A phenylalanine, flanked by valines on neighbouring strands, marks the site examined here on a bacterial subtilisin inhibitor domain-containing protein. The binder is a 66-residue minibinder that meets it with two helices. All structures and binding effects described here are computed, not measured.

Target sequence: MASLFASGLLAAPLIATGTASAAPPETDLVLAVYQEETGIESSRLTCDPAAGDHRAAQAACGEIEAAAGDFTQLAGTEPQVCTFDYRPVTVVAFGSWRGTPVQYVEEFPNRCVMEQETGTVFSF

Starting binder: GVSAKKFRKAMKKLTKKEFKLGTEEKKLEAEARIAEFVEFVVENDPSEKEFDKALEKLKKAIDALN

Backbone model:
């Protein structure tokens, strides 16, 4: 018995089950920390996915996302007592977060206060 | 090298110049050039004279985006 196959009946269910996602707008940041005692250090940070030479890139990306890319809104850590050693730390961030320009320049009285205010973003 | 205070003042001035650019596209272009400048400072630890020269070249490049 020869069966007639209409190949069109097996037309592939070409319903792509994955939606084609647009690539996310780029996040590409240069972060720098300058303290007279240690000199200037920098890190490159990308997000979505988290990468770069930041030693805590995934945590830093999450902290920036929670602030909606606004570095002045970084949540930091729970309040805790910092010593009042005056060893000022200058931090800068320049680049883009999800296609939006980032420019952030700030000074903190010491690293403890910097970390309290900014979390892990400038701890690289 | 340059002092942390001099570096901070330079970065704040660059932020003000970028803010004056009329479009986000121009701001993102400026961001890329500022990032290169920061990497230059980190990698080369320039003297104040070398820093000032690189900073002036960068300021002119940002102004040209207008």
């Amino acid at each position: 018995m020869a069966s007639l196959f209409a190949s069109g009946l097996l037309a592939a269910p070409l319903i792509a089950t994955g939606t084609a996602s647009a690539a996310p707008p780029e996040t590409d940041l240069v972060l720098a920390v300058y303290q007279e005692e240690t000199g200037i250090e920098s890190s490159r940070l990308t997000c979505d996915p988290a990468a770069g030479d930041h030693r805590a890139a995934q945590a830093a990306c999450g902290e920036i996302e929670a602030a909606a890319g606004d570095f002045t809104q970084l949540a930091g850590t729970e309040p805790q007592v910092c010593t009042f050693d005056y060893r000022p730390v200058t931090v800068v961030a320049f680049g883009s977060w999800r296609g939006t320009p980032v420019q952030y320049v700030e000074e903190f009285p010491n690293r403890c206060v910097m970390e309290q205010e900014t979390g892990t973003v400038f701890s690289f | 090298g340059v002092s942390a205070k001099k570096f901070r003042k330079a970065m704040k001035k660059l932020t003000k110049k970028e803010f004056k650019l009329g479009t986000e596209e121009k701001k993102l272009e400026a961001e890329a050039r500022i990032a290169e400048f920061v990497e230059f400072v980190v990698e080369n630890d320039p003297s104040e004279k070398e820093f000032d020269k690189a900073l002036e070249k960068l300021k002119k490049a940002i102004d040209a985006l207008n």

Each design mutates the parent sequence, meaning the best binder so far, and is compared with it.

## Design 1: Glu18Tyr, Ala35Trp

Binder Glu18, in helix 1, grazes target Phe94, Pro101 and Gln103; Ala35, in helix 2, rests on target Val30. If we swap in Glu18Tyr and Ala35Trp, does the binder hold on differently?

Result: Yes, its predicted hold weakens. The pose changes, with Trp35 against the target strands around Tyr34 and Val92, and Tyr18 without a steady partner. Tryptophan may be too bulky for the original fit.

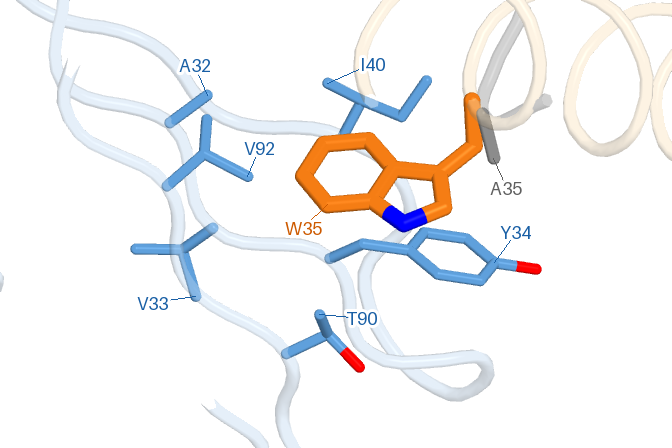
Ala35Trp near target Tyr34, Ile40 and Val92, with the old binder overlaid on the new pose (old side chain gray, new orange, target blue). Only one of the repeated predictions is pictured each time, with dashes for its possible hydrogen bonds; some don't hold up in repeat predictions, and the text doesn't count them.

## Design 2: Phe19Leu

Binder Phe19, in helix 1, makes no lasting target contact. How does Phe19Leu change affinity?

Result: Predicted affinity falls sharply, and no reliable pose emerges. The contacts do not explain why.

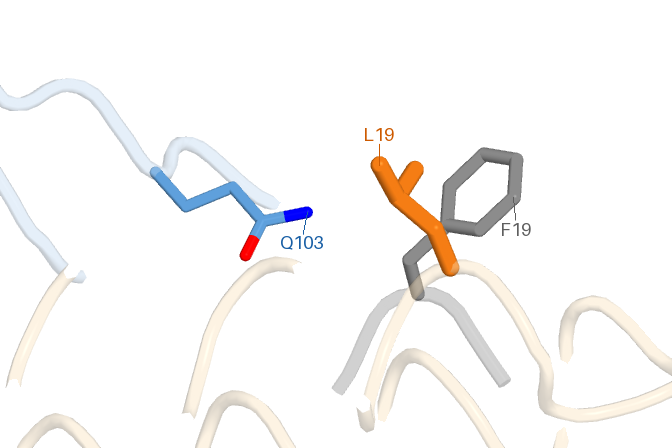
Phe19Leu beside target Gln103.

## Design 3: Leu28Glu, Glu31Ala

In binder helix 2, Leu28 touches target Ser96, Gly99 and Pro101. Glu31 touches target Phe94, Gly95 and Pro101, hydrogen-bonding to Gly95's backbone. What do Leu28Glu and Glu31Ala mean for binding?

Result: Enhanced predicted binding, making this the parent sequence. Glu28 keeps only Pro101, and Ala31 only Gly95. However, binder Thr15 and Ala35 gain target Phe94, and binder Val38 gains target Val92, suggesting that the helices settle closer.

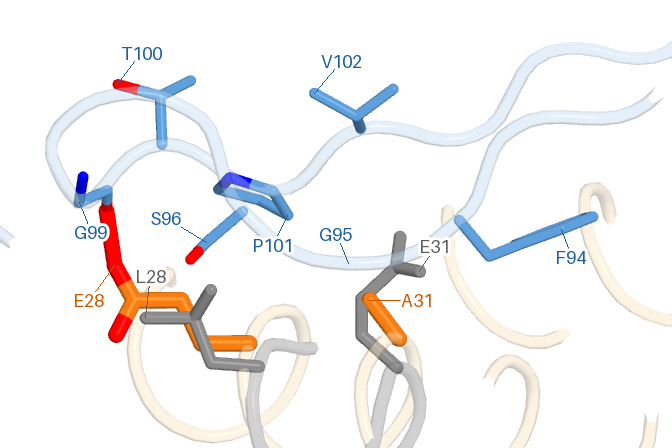
Leu28Glu and Glu31Ala near target Phe94, Gly95 and Pro101.

## Design 4: Glu28Arg, Ala31Ile

Binder Glu28 touches target Pro101, and Ala31 target Gly95. With Glu28Arg and Ala31Ile, does the binder hold on differently?

Result: Not really; predicted binding is similar, and the parent sequence stays. Arg28 hydrogen-bonds to target Gly99's backbone, and Ile31 adds target Phe94 and Pro101. Binder Lys27 loses Pro101, perhaps offsetting these gains.

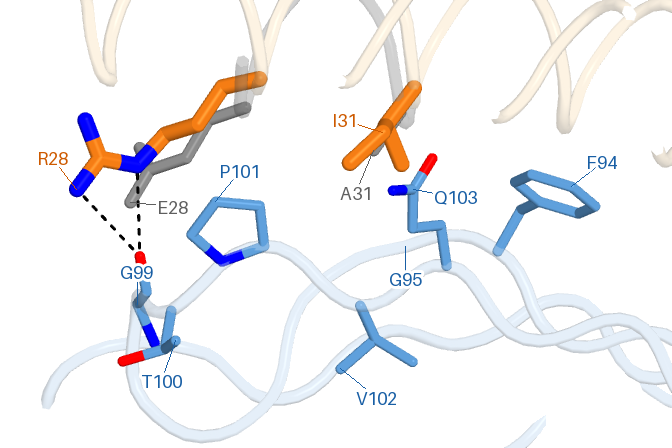
Glu28Arg and Ala31Ile near target Phe94, Gly99 and Pro101.

## Design 5: Glu24Tyr

Binder Glu24, in helix 2, lies against target Pro101. How does Glu24Tyr change affinity?

Result: Computed affinity drops greatly. Tyr24 still touches Pro101, but binder Thr15 loses target Phe94, so accommodating the ring may shift the binder.

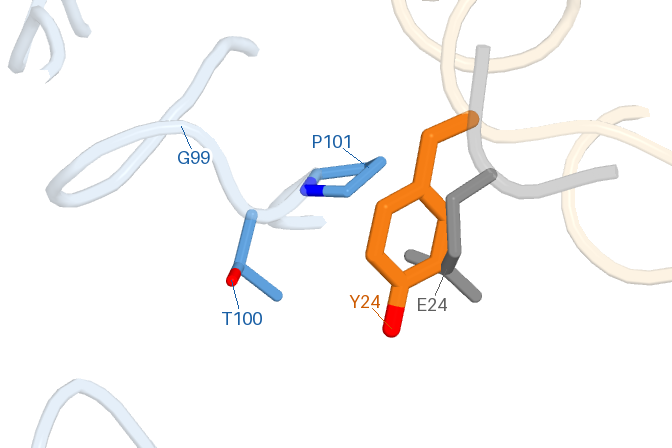
Glu24Tyr beside target Gly99, Thr100 and Pro101.

## Design 6: Glu24Ile

At the same contact between binder Glu24 and target Pro101, what is the binding consequence of Glu24Ile?

Result: Essentially unaltered predicted binding, and the mutation is not kept. Ile24 only brushes target Gly99 and Pro101, suggesting that glutamate's charge and packing contribute little here.

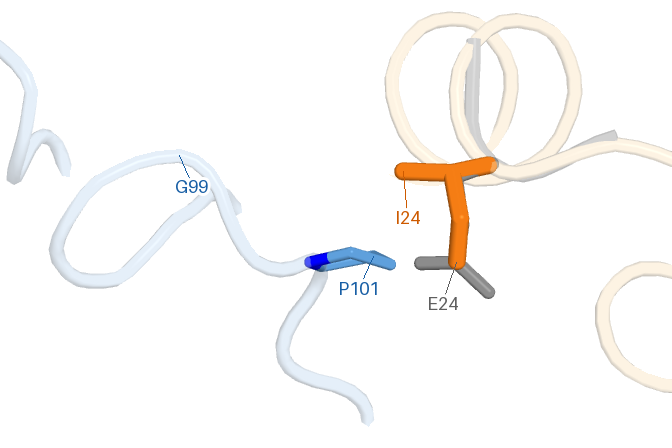
Glu24Ile beside target Gly99 and Pro101.

## Design 7: Glu28Phe, Glu39Asp

Binder Glu28 touches target Pro101. Further along helix 2, Glu39 contacts target Val30 and forms a salt bridge with target Arg44. Do Glu28Phe and Glu39Asp alter the binder's hold?

Result: Yes, the modelled hold is much weaker. Phe28 adds target Ser96, the shorter Asp39 keeps the bridge but loses Val30, and binder Thr15 leaves target Phe94. Lost packing may be responsible, through either mutation.

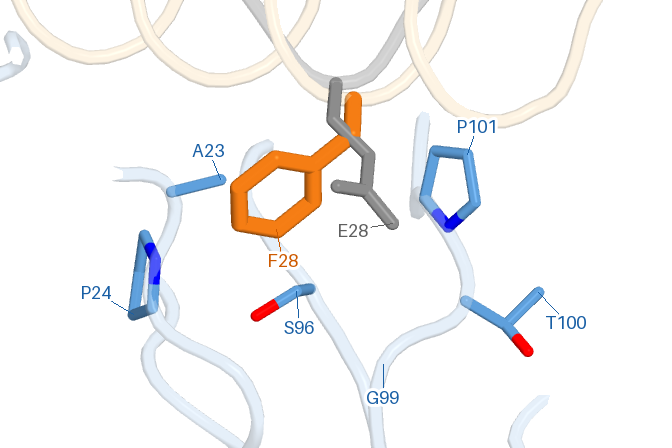
Glu28Phe near target Ser96, Gly99 and Pro101.

## Design 8: Ala31Ser

Binder Ala31 sits against target Gly95. How does Ala31Ser change affinity?

Result: Predicted affinity rises, and Ser31 joins the parent sequence. It keeps that contact and hydrogen-bonds to the backbones of target Gly95 and Val102. Its hydroxyl probably satisfies these polar groups while adding little bulk.

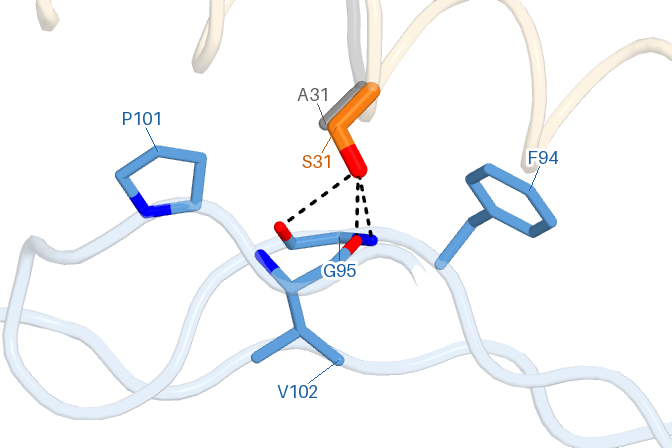
Ala31Ser near target Gly95 and Val102.

## Design 9: Met11Leu, Glu18Phe

In binder helix 1, Met11 covers target Val92, Phe94 and Val105, while Glu18 touches target Gln103. What do Met11Leu and Glu18Phe mean for binding?

Result: Greatly reduced predicted binding, without a dependable pose. Branched leucine may fit this hydrophobic patch less well than flexible methionine, but Phe18 could also be responsible.

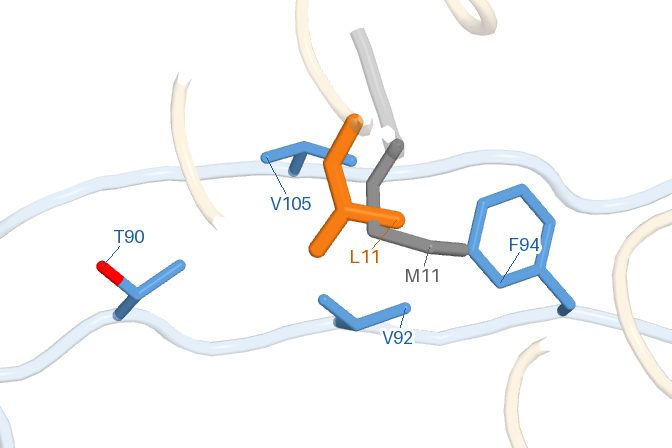
Met11Leu near target Val92, Phe94 and Val105.

## Design 10: Phe7Ile

Binder Phe7, in helix 1, nestles among target Tyr34, Ile40 and Val92. If we swap in Phe7Ile, does the hold change?

Result: Yes, it is predicted to weaken severely, and the binder's placement becomes uncertain. Isoleucine is also hydrophobic, so the ring's reach and flat shape probably matter.

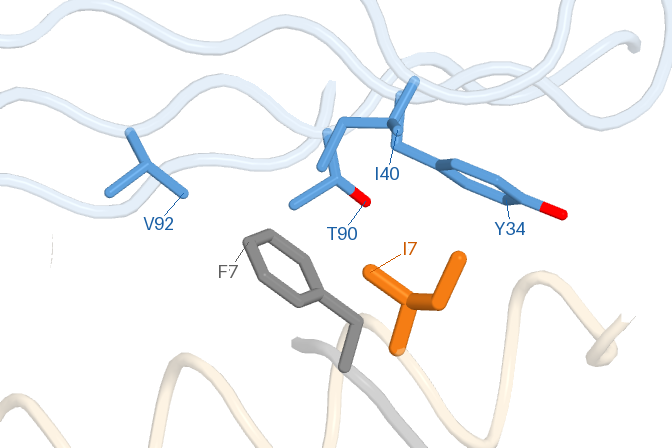
Phe7Ile near target Tyr34, Ile40 and Val92.

## Design 11: Arg8Gln, Ala35Trp

Binder Arg8, in helix 1, touches target Thr90 and forms a salt bridge with target Glu107. Ala35 rests on target Val30 and Phe94. How do Arg8Gln and Ala35Trp change affinity?

Result: They lower computed affinity and change the pose. Gln8 meets target Val30 and Arg44, while Trp35 finds the same partners as in design 1. That repetition suggests tryptophan drives the move, though losing the bridge may also hurt.

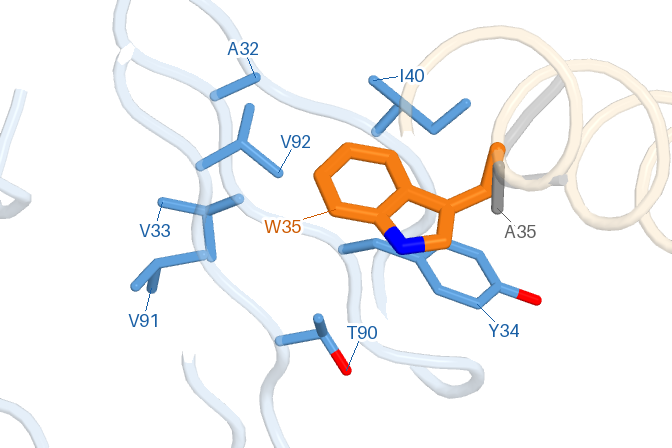
Ala35Trp near target Tyr34, Ile40 and Val92, with the old binder overlaid on the new pose.

## Design 12: Ser31Glu, Glu39Lys

Binder Ser31 bonds to the target backbone at Gly95 and Val102, and Glu39 pairs with target Arg44. What is the binding consequence of Ser31Glu with Glu39Lys?

Result: Much reduced predicted binding, in a different pose. Glu31 touches target Gly39, and Lys39 has no stable contact. Glutamate may fit poorly in serine's space, and lysine may repel Arg44; their effects cannot be separated here.

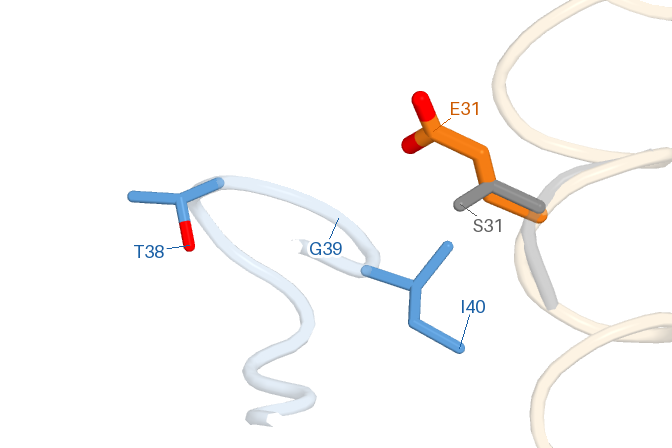
Ser31Glu near target Thr38, Gly39 and Ile40, with the old binder overlaid on the new pose.

## Design 13: Ala35Met

Binder Ala35 faces target Val30 and Phe94. With Ala35Met, does the binder hold on differently?

Result: Yes, its predicted hold is far weaker. Met35 additionally reaches target Asp28, Leu29, Arg44 and Gly95, but binder Ser31 loses its hydrogen bonds to the target backbone. The longer side chain probably props helix 2 away.

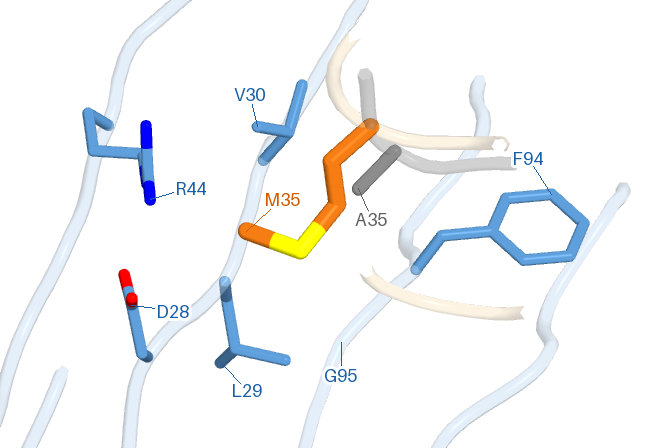
Ala35Met near target Val30, Arg44 and Phe94.

## Design 14: Val42Asn

Binder Val42, in helix 2, lies on target Ile40, Glu41 and Ser42. How does Val42Asn change affinity?

Result: Modelled affinity falls. Asn42 hydrogen-bonds to target Ser42 but leaves Glu41, and binder Met11 loses target Phe94. The new bond apparently cannot replace the nonpolar packing.

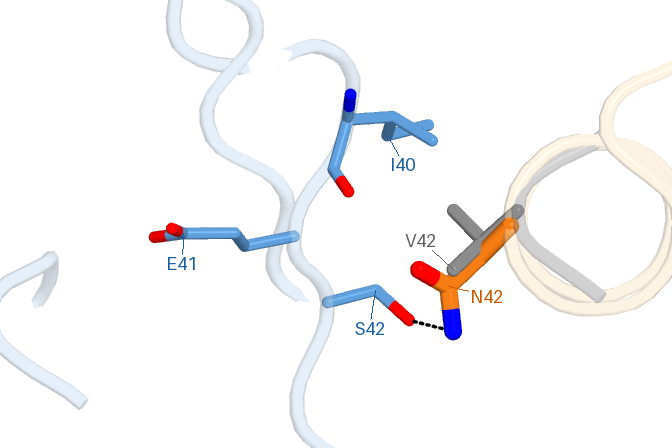
Val42Asn beside target Ile40, Glu41 and Ser42.

## Design 15: Phe19Leu, Glu28Leu

Binder Phe19 now skims target Gln103, and Glu28 touches target Ser96 and Pro101. What do Phe19Leu and Glu28Leu mean for binding?

Result: Enhanced predicted binding, and both enter the parent sequence. Leu28 spreads over target Ser96, Gly99, Thr100 and Pro101. Leu19 settles against target Gln103, to which binder Glu18 gains a hydrogen bond. Closer packing at either position may help. This sequence differs from design 2 only in having serine rather than glutamate at 31, so tolerance of Leu19 appears to depend on that position.

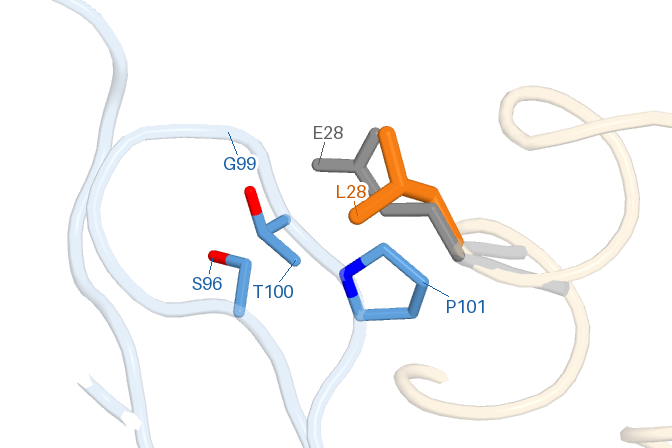
Glu28Leu beside target Ser96, Gly99, Thr100 and Pro101.

## Design 16: Glu18Arg

Binder Glu18 touches and hydrogen-bonds to target Gln103. If we swap in Glu18Arg, does the hold change?

Result: Yes, it is predicted to weaken. Arg18 keeps the bond and adds target Pro101, while binder Thr15 gains target Phe94, so the contacts leave the loss unexplained.

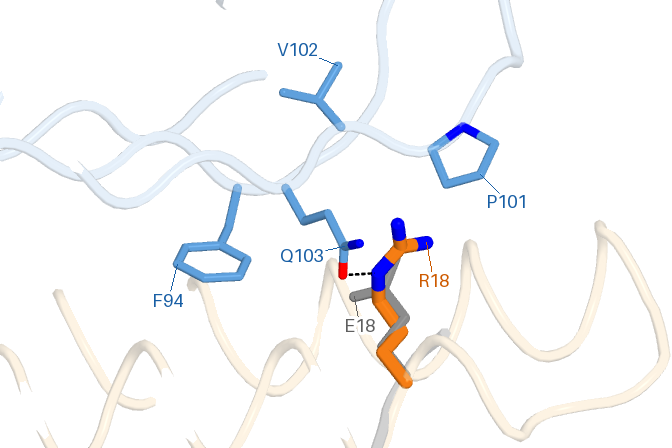
Glu18Arg near target Phe94, Pro101 and Gln103.

## What the predictions favor

Design 15 is the best overall, with far better predicted binding than the start. Its net mutations are Phe19Leu and Glu31Ser.

Final binder: GVSAKKFRKAMKKLTKKELKLGTEEKKLEASARIAEFVEFVVENDPSEKEFDKALEKLKKAIDALN

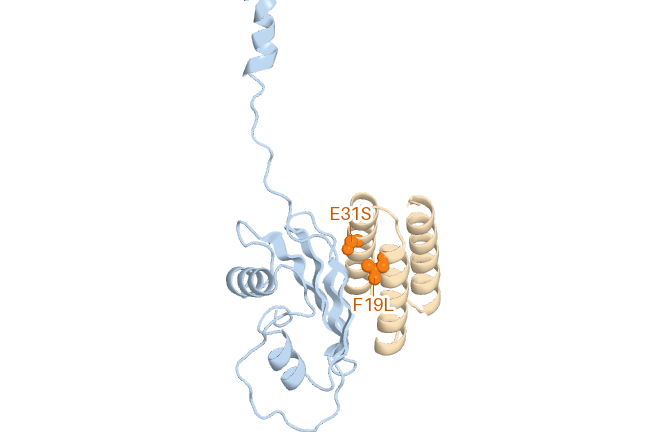
The final complex, with the target pale blue, the binder pale orange and the Phe19Leu and Glu31Ser side chains as orange spheres.

The predictions favor hydrophobic cover for the target's strands: an aromatic ring at binder position 7, nonpolar valine at 42 and probably methionine at 11, over target Phe94. Helix 2 does best with small residues, alanine at 35 and a serine at 31 that bonds to the target backbone. With that serine present, leucines at 19 and 28 are favored together.

Around this core, binder Arg8 and Glu39 pair with target Glu107 and Arg44, although neither was mutated alone, and glutamate is preferred to arginine at binder position 18. The predictions argue against bulk at 35, tyrosine at 24, and trading the nonpolar packing at 42 for a hydrogen bond.